# Designing a nanobody against RlpA

The target is the probable endolytic peptidoglycan transglycosylase RlpA from Bacteroidota.

Target sequence: MKKFLYLFVTIIVFTSCGKYVTKTGKASYYSDNLRGNKTANGERYQPSEYTAAHKKLPFNTTVKVTNLNNNKTVTVRINDRGPYVSGRIIDLSKAAAKELGMLNSGVVNVKIKYKRKNQ

Starting nanobody, numbered sequentially along its chain: QVQLVESGGGLAQAGGSLRLSCAASGRTSSIVAMAWFRQPPGKEREFVAAGSWTGLSTYYADSVKGRFTISRDNAKNTVYLQMNSLKPEDTAVYYCAAATNDDIDRPEDYDYWGQGTQVTVSS

Predicted structure:
């Protein structure tokens, strides 16, 4: 009887469908001298990993980043906080910035896409 | 609420180094970013560097990129500005500032300010 009651409660809890969110703004990337420093989630910055900073997204959120100038894309995981400069929406690891073709320009217009969870 | 106290200013020779400190006290949990501004003699206050309070995101004025480094010590609630390869043009009163807002492009975006510390670079 208790197992059936728990099963009914589990079935009634609706799984929130993930909703894709798209935002535009500017992206930059970390300086090399930050290698090994702790990010806001307590990891250490590794330039070769595909990670990023975002002001508010939960840590470990996966984000697709599109460079609007060349249409290249990369997928990154949020492990840090920032940037706080107006118009800048994401700071990328060096590997992610290289894949986006943005190392020479330093700052580019991007679109970011991620699945928002309502939990 | 938040009090900021700068230290580490003084006299340096061109090509030399100084390290500025900014100790934050009070209700520091609301801070999202810390910045350094400077006011050269006879000029308006200008942006130097900013950094995330909890993360690694940094931003530098073009005039100081590669020479200055902003950093912090979480245990001491202290932000630093390491100034290398100093030039006479770096002569200014340096101010520490703290923001509780998401966007921090301009001096008016900062809620708290220190009293300033003089940096003088002679040729």
């Amino acid at each position: 009887m208790k197992k059936f009651l728990y099963l009914f409660v589990t079935i009634i809890v609706f799984t929130s469908c993930g909703k894709y969110v798209t935002k535009t703004g500017k992206a930059s990337y970390y300086s090399d001298n930050l290698r090994g420093n702790k990010t806001a989630n307590g990891e250490r910055y590794q330039p070769s990993e595909y990670t990023a900073a975002h002001k508010k997204l939960p840590f470990n959120t996966t984000v697709k980043v599109t460079n609007l100038n060349n249409n290249k894309t990369v997928t990154v995981r949020i492990n840090d906080r920032g940037p706080y400069v107006s118009g800048r929406i994401i700071d990328l690891s060096k590997a992610a910035a290289k894949e986006l073709g943005m190392l020479n320009s330093g700052v580019v217009n991007v679109k970011i896409k991620y699945k928002r969870k309502n939990q | 609420q938040v009090q900021l106290v700068e230290s580490g200013g003084g006299l340096a020779q061109a090509g030399g180094s100084l390290r500025l400190s900014c100790a934050a006290s009070g209700r520091t949990s609301s801070i999202v970013a810390m910045a350094w501004f400077r006011q050269p003699p006879g000029k308006e206050r200008e942006f130097v560097a900013a950094g995330s309070w909890t993360g690694l995101s940094t931003y530098y004025a073009d005039s100081v990129k590669g020479r200055f480094t902003i950093s912090r010590d979480n245990a001491k609630n202290t932000v630093y500005l390491q100034m290398n390869s100093l030039k006479p043009e770096d002569t200014a009163v340096y101010y520490c500032a703290a923001a509780t807002n998401d966007d921090i492009d301009r001096p008016e975006d900062y809620d708290y300010w220190g009293q300033g510390t003089q940096v003088t670079v002679s040729s």

Every structure here is predicted, and each verdict on binding is computed from the modelled interface rather than measured.

## CDR2 and neighbouring CDR1

What does T58A do in the binder's CDR2? The candidate is predicted to bind better than the starting design. Thr58 only grazes target Arg88, and Ala58 only grazes target Asp91. Elsewhere, binder Asp103 loses its salt bridge to target Lys55, and binder Ile104 loses its backbone hydrogen bond to target Tyr84. These contacts do not explain the gain. T58A is kept, and this candidate becomes the reference, the best design so far and the base for the next mutation.

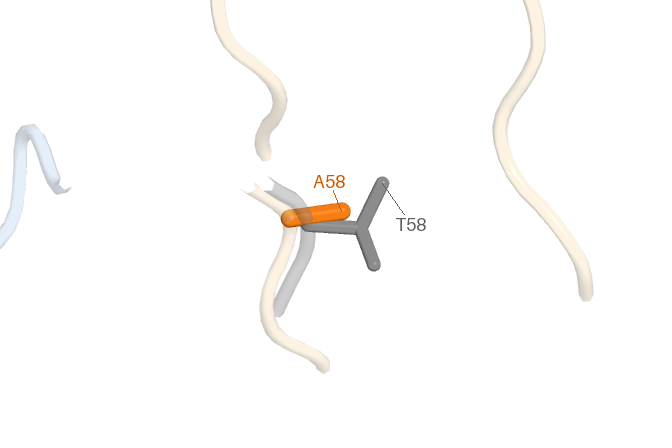
T58A, with the old side chain gray and the new one orange; target residues, blue in close-ups, are too distant to appear here. These views use one predicted model apiece and draw its polar contacts as dashes; only those that persist from model to model count as bonds in the text.

How does S57F, one position earlier, fare? It comes out far behind the reference in the prediction. Binder Ser57 rests against target Gly82 and hydrogen-bonds to target Asp91, whereas with Phe57 the nanobody cannot be placed reliably. A phenyl ring cannot make that hydrogen bond and probably needs more room than the site offers. Ser57 stays.

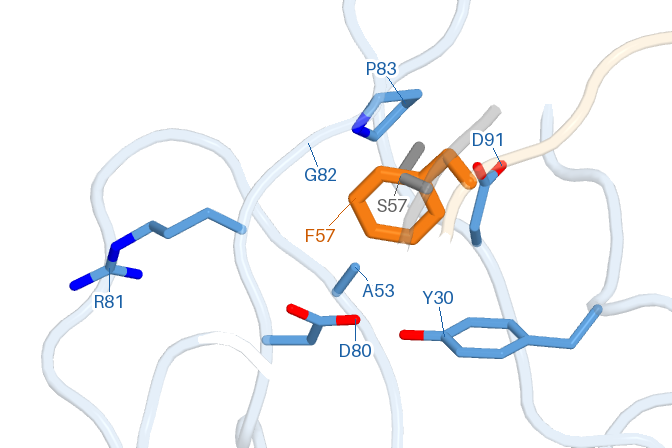
S57F among target residues including Tyr30, Gly82 and Asp91.

What follows from Y59R, further along CDR2? Predicted binding is worse, so the mutation is dropped. Binder Tyr59 lies against target Val85, while the Arg59 candidate has no dependable pose. Target Arg88 is nearby, so repulsion between positive charges is a plausible cause, though there is no trustworthy structure to confirm it.

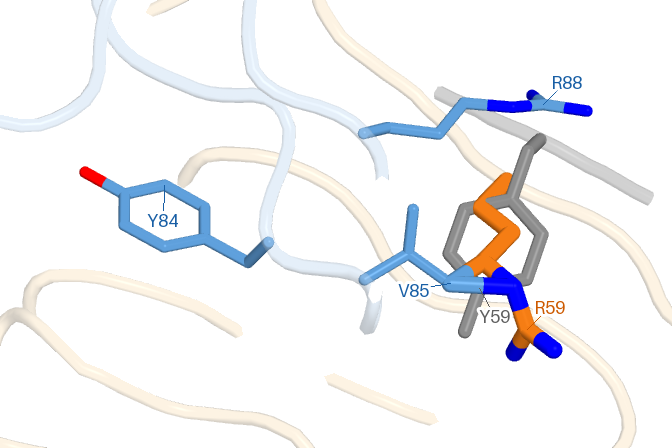
Y59R beside target Tyr84, Val85 and Arg88.

In CDR1, what is the effect of V32Y? This candidate falls behind in the prediction. Binder Val32 makes a compact nonpolar contact with the ring of target Tyr84, and with tyrosine in its place the arrangement of the complex becomes uncertain. A second large ring may be hard to fit there. The reference keeps Val32.

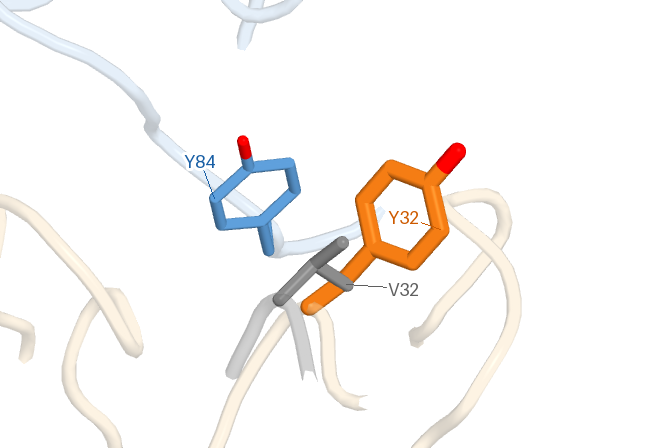
V32Y next to target Tyr84.

Back in CDR2, how does S57Q compare? It is predicted to bind far worse and is set aside. The serine's contacts with target Gly82 and Asp91 give way to a model with no settled binding position. Glutamine can donate hydrogen bonds, so polarity alone seems insufficient: its amide probably extends too far from the backbone to stand in for the hydroxyl.

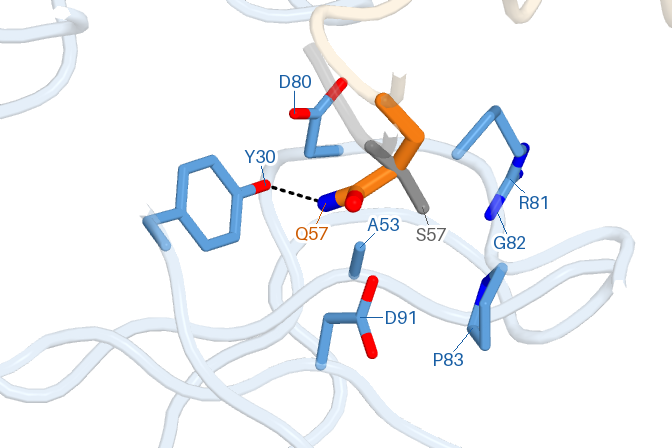
S57Q with nearby target residues, including Arg81, Gly82 and Asp91.

What happens when T54K puts a positive charge in CDR2? The candidate comes out ahead in the prediction. Binder Thr54 brushes target Thr39, Ala40 and Arg81, and Lys54 makes similarly faint contact with target Lys38, Thr39 and Ala40. Binder Asp105 also stops resting against target Ser86. No new salt bridge appears, and the contacts leave the improvement unexplained. T54K joins T58A in the reference.

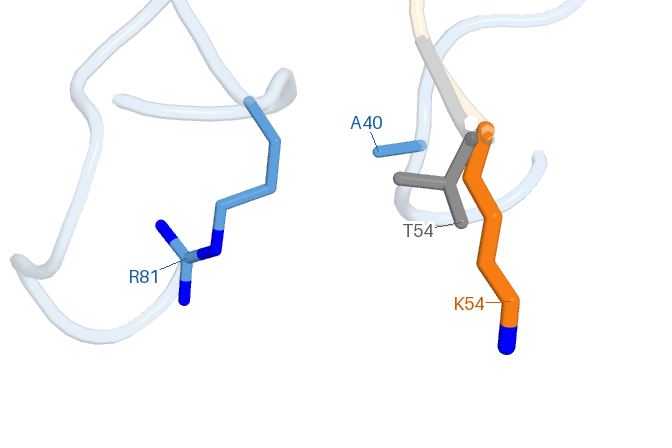
T54K near target Ala40 and Arg81.

Where does S57N, with a shorter amide than glutamine, land? It lands far behind in the prediction, and Ser57 is retained. The Asn57 model is too uncertain to show anything replacing the contacts with target Gly82 and Asp91. Phenylalanine, glutamine and asparagine differ in chemistry but are all larger than serine, which suggests a tight space suited to a small hydrogen-bond donor.

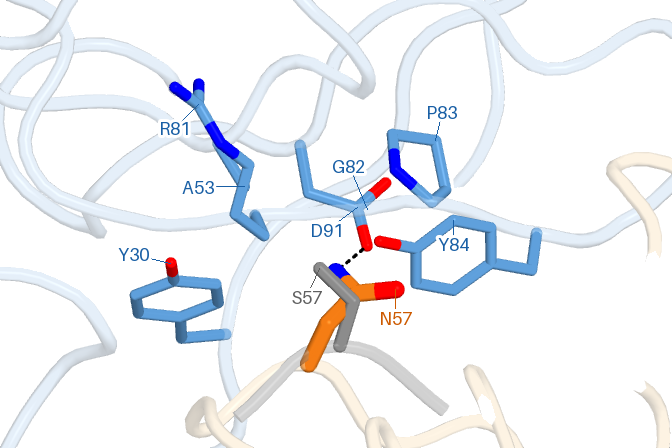
S57N surrounded by target residues including Gly82, Pro83 and Asp91.

## CDR3 and the surface around target Tyr84

What does the charge reversal D102R do in CDR3? Predicted binding is about the same. Binder Asp102 sits against target Lys56. Arg102 instead hydrogen-bonds to the backbone of target Lys55 and leans on target Tyr84, but it also brings its charge close to target Arg81. The new contacts and the repulsion may cancel out. The reference is unchanged.

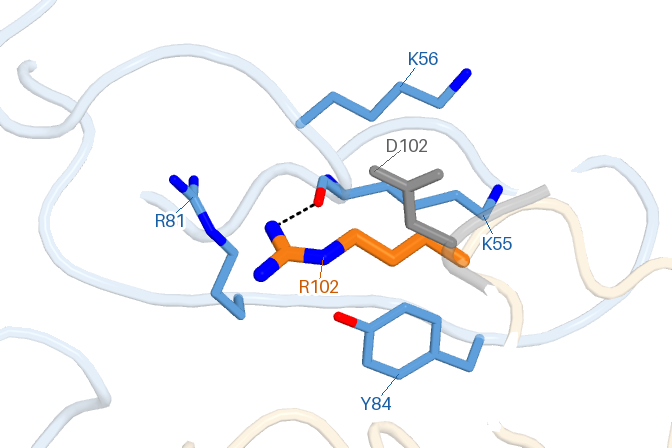
D102R with target Lys55, Lys56, Arg81 and Tyr84.

How does the design respond to S52P in CDR2? It is predicted to bind far worse, so Ser52 stays. The serine hydrogen-bonds to the backbone of target Arg81 and touches target Tyr84. Proline touches both residues but lacks the hydrogen bond, and the salt bridge to target Lys56 passes from binder Asp103 to Asp102. The missing hydroxyl, proline's constraint on the loop backbone, or both could account for the drop.

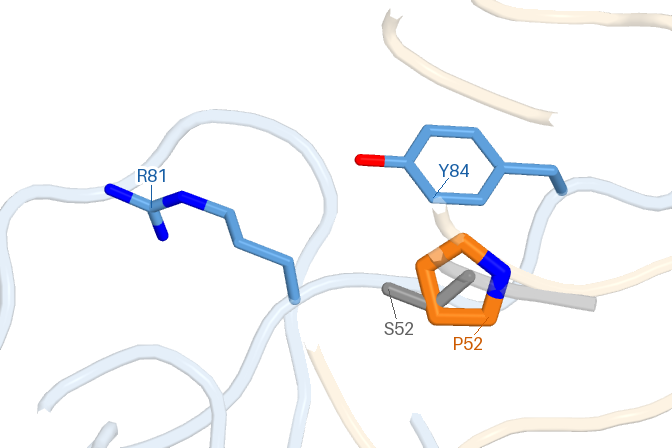
S52P alongside target Arg81 and Tyr84.

Does I104L, a swap between isomers in CDR3, make a difference? The candidate comes out roughly level in the prediction and is not carried forward. Binder Ile104 lies against target Tyr84, whereas Leu104 forms a backbone-to-backbone hydrogen bond with target Ser86. One interaction appears to compensate for the other, suggesting some freedom in how this loop meets the target.

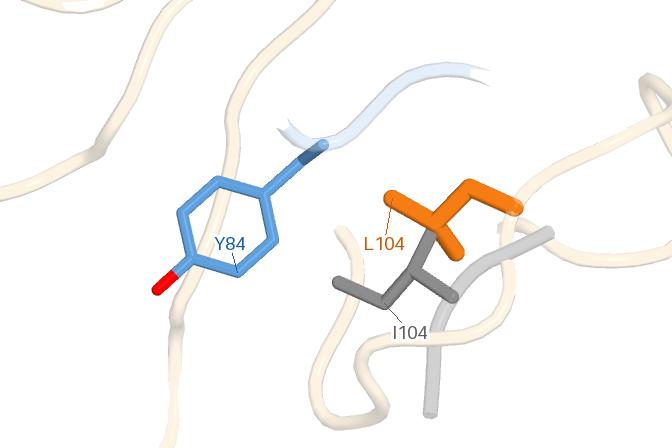
I104L beside target Tyr84.

What comes of adding a negative charge to CDR3 with T100D? Predicted binding is essentially unchanged. Neither Thr100 nor Asp100 keeps up a contact with the target. Binder Asp102 gains a salt bridge to target Lys56 without a clear benefit, perhaps because surface charges are already well satisfied by water. The reference retains Thr100.

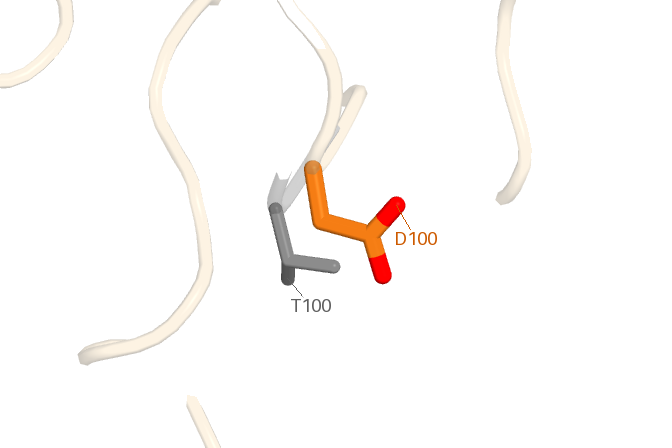
T100D, with no target residue near enough to be drawn.

## CDR2 from target Thr39 across to Val85

What does L56Y bring to CDR2? The candidate comes out far behind in the prediction and is discarded. Binder Leu56 nestles among target Tyr30, Leu34, Asn37, Lys38, Thr39 and Tyr45, while its backbone hydrogen-bonds to target Asp80. With Tyr56, no convincing complex emerges. A longer, flat side chain with a polar tip probably fits poorly where the branched leucine sits.

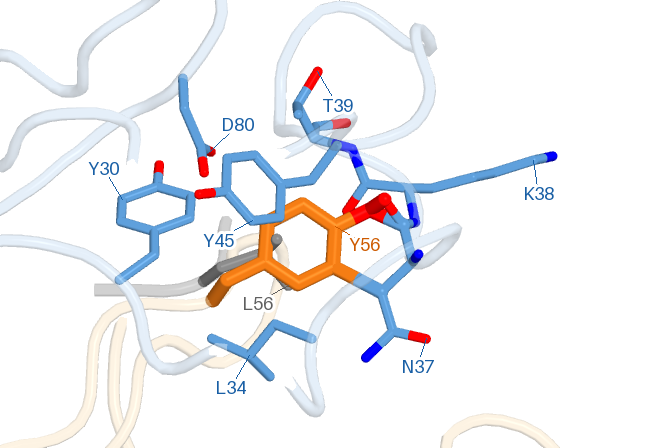
L56Y amid target Tyr30, Leu34, Asn37, Lys38, Thr39, Tyr45 and Asp80.

How does Y59S, which removes a ring from CDR2, turn out? It is predicted to bind better. In the reference, binder Tyr59 contacts target Val85 and Arg88, and Ser59 keeps only Val85. Binder Phe47 now reaches target Val85 too, and binder Tyr110 hydrogen-bonds to the backbone of target Tyr84, while binder Val32 loses contact with that tyrosine. A small residue may let the nanobody settle differently against this target loop, which would also fit the setback with the long, charged arginine. Y59S enters the reference.

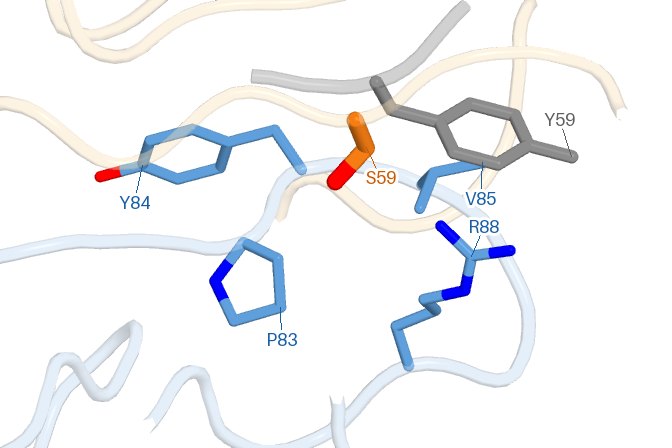
Y59S facing target Pro83, Tyr84, Val85 and Arg88.

And what if L56G removes a CDR2 side chain altogether? Predicted binding is far worse, and Leu56 remains. The leucine contacts target Leu34, Asn37, Lys38, Thr39 and Tyr45, while the glycine candidate finds no reliable placement. Glycine could in principle keep the backbone hydrogen bond to target Asp80, but it would leave the pocket empty and loosen the loop. Together with L56Y, this points to a need for nonpolar bulk of a particular size and shape.

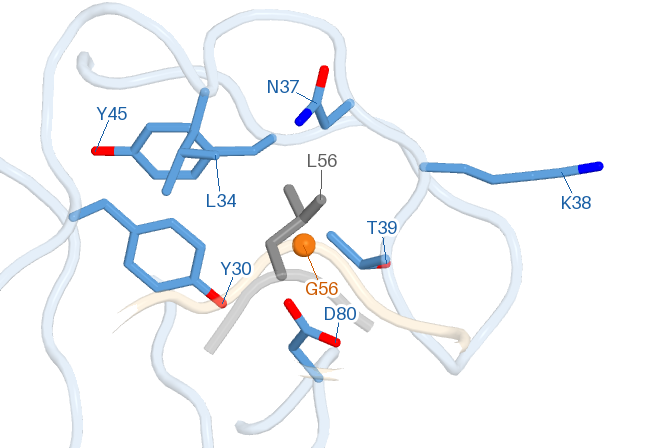
L56G with target residues including Leu34, Thr39, Tyr45 and Asp80.

What is the result of A50V, at the start of CDR2? This candidate moves ahead in the prediction and becomes the reference. Both Ala50 and Val50 lie against target Tyr84. Valine's extra methyl groups may cover the ring more fully, enough to outweigh losses elsewhere: binder Phe47 leaves target Val85, and binder Tyr110 gives up its hydrogen bond to the backbone of target Tyr84.

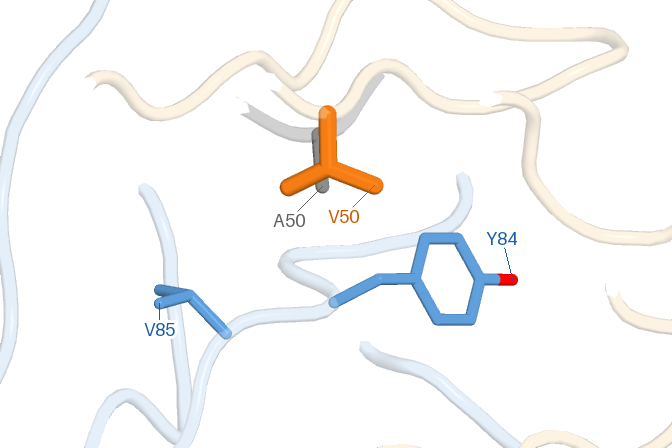
A50V next to target Tyr84 and Val85.

How does G55L, which adds a nonpolar side chain to CDR2, compare? It is predicted to bind far worse and is not kept. Binder Gly55 only skims target Thr39, Ala40 and Asp80, yet with leucine the binding position becomes uncertain. Light contact need not mean spare room, and glycine may be what lets the loop approach so closely.

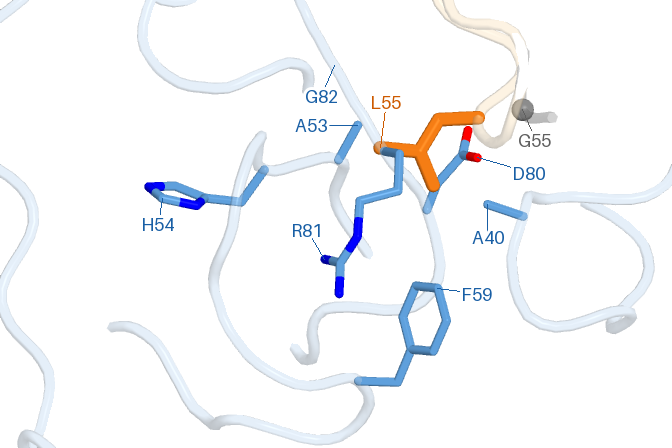
G55L laid onto the earlier design's pose, near target residues including Ala40, Asp80 and Arg81.

What about G55R, with a flexible, charged side chain at the same site? It too comes out far behind in the prediction, so Gly55 stays. Arginine could in principle pair with target Asp80, but no credible pose replaces the glycine's light contacts. Similar results for such different side chains suggest a lack of space, or a backbone turn that only glycine adopts easily.

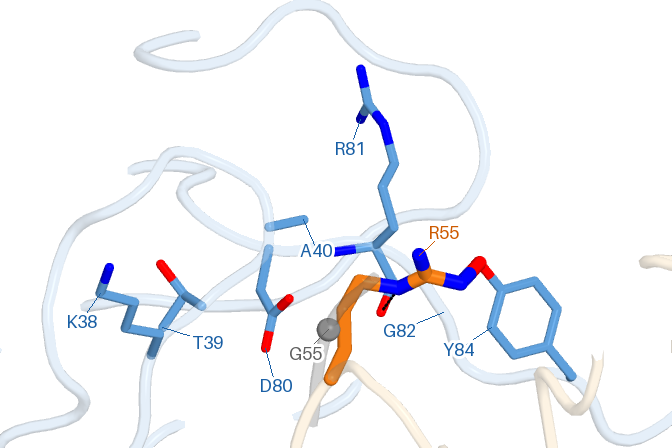
G55R among target residues including Thr39, Ala40 and Asp80.

## The whole interface

The best design carries A50V, T54K, T58A and Y59S, all in CDR2. It is predicted to bind far better than the starting nanobody, and its interface is modelled with confidence.

Final sequence: QVQLVESGGGLAQAGGSLRLSCAASGRTSSIVAMAWFRQPPGKEREFVAVGSWKGLSASYADSVKGRFTISRDNAKNTVYLQMNSLKPEDTAVYYCAAATNDDIDRPEDYDYWGQGTQVTVSS

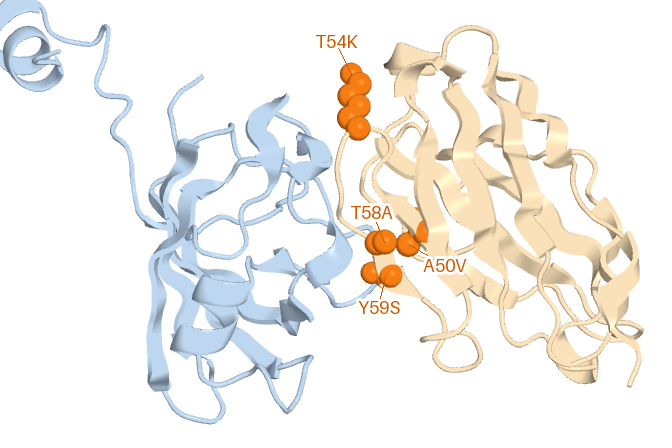
The final complex, with the target pale blue, the binder pale orange and the side chains that differ from the start as orange spheres.

The predictions favor a closely fitted CDR2 core. Binder Leu56 fills the pocket formed by target Leu34, Asn37, Lys38, Thr39 and Tyr45, with its backbone hydrogen-bonded to target Asp80 and with binder Gly55 beside it. Small hydroxyl side chains supply the polar anchors: binder Ser52 to the backbone of target Arg81, and binder Ser57 to target Asp91.

Around target Tyr84, they favor aliphatic side chains, namely binder Val32, Ala33, Val50 and Ile104. Serine is preferred at binder position 59, next to target Val85, while Lys54 and Ala58 help for reasons the contacts do not reveal. In CDR3, Asp102 pairs with target Lys56 and Asp105 hydrogen-bonds to target Ser86, although the mutations tried at 100, 102 and 104 make little difference.

The binder changes to avoid, according to the predictions, are a large side chain at 55, tyrosine or glycine at 56, residues bulkier than serine at 57 and proline at 52. Tyrosine at 32 and arginine at 59 carry smaller but clear predicted costs.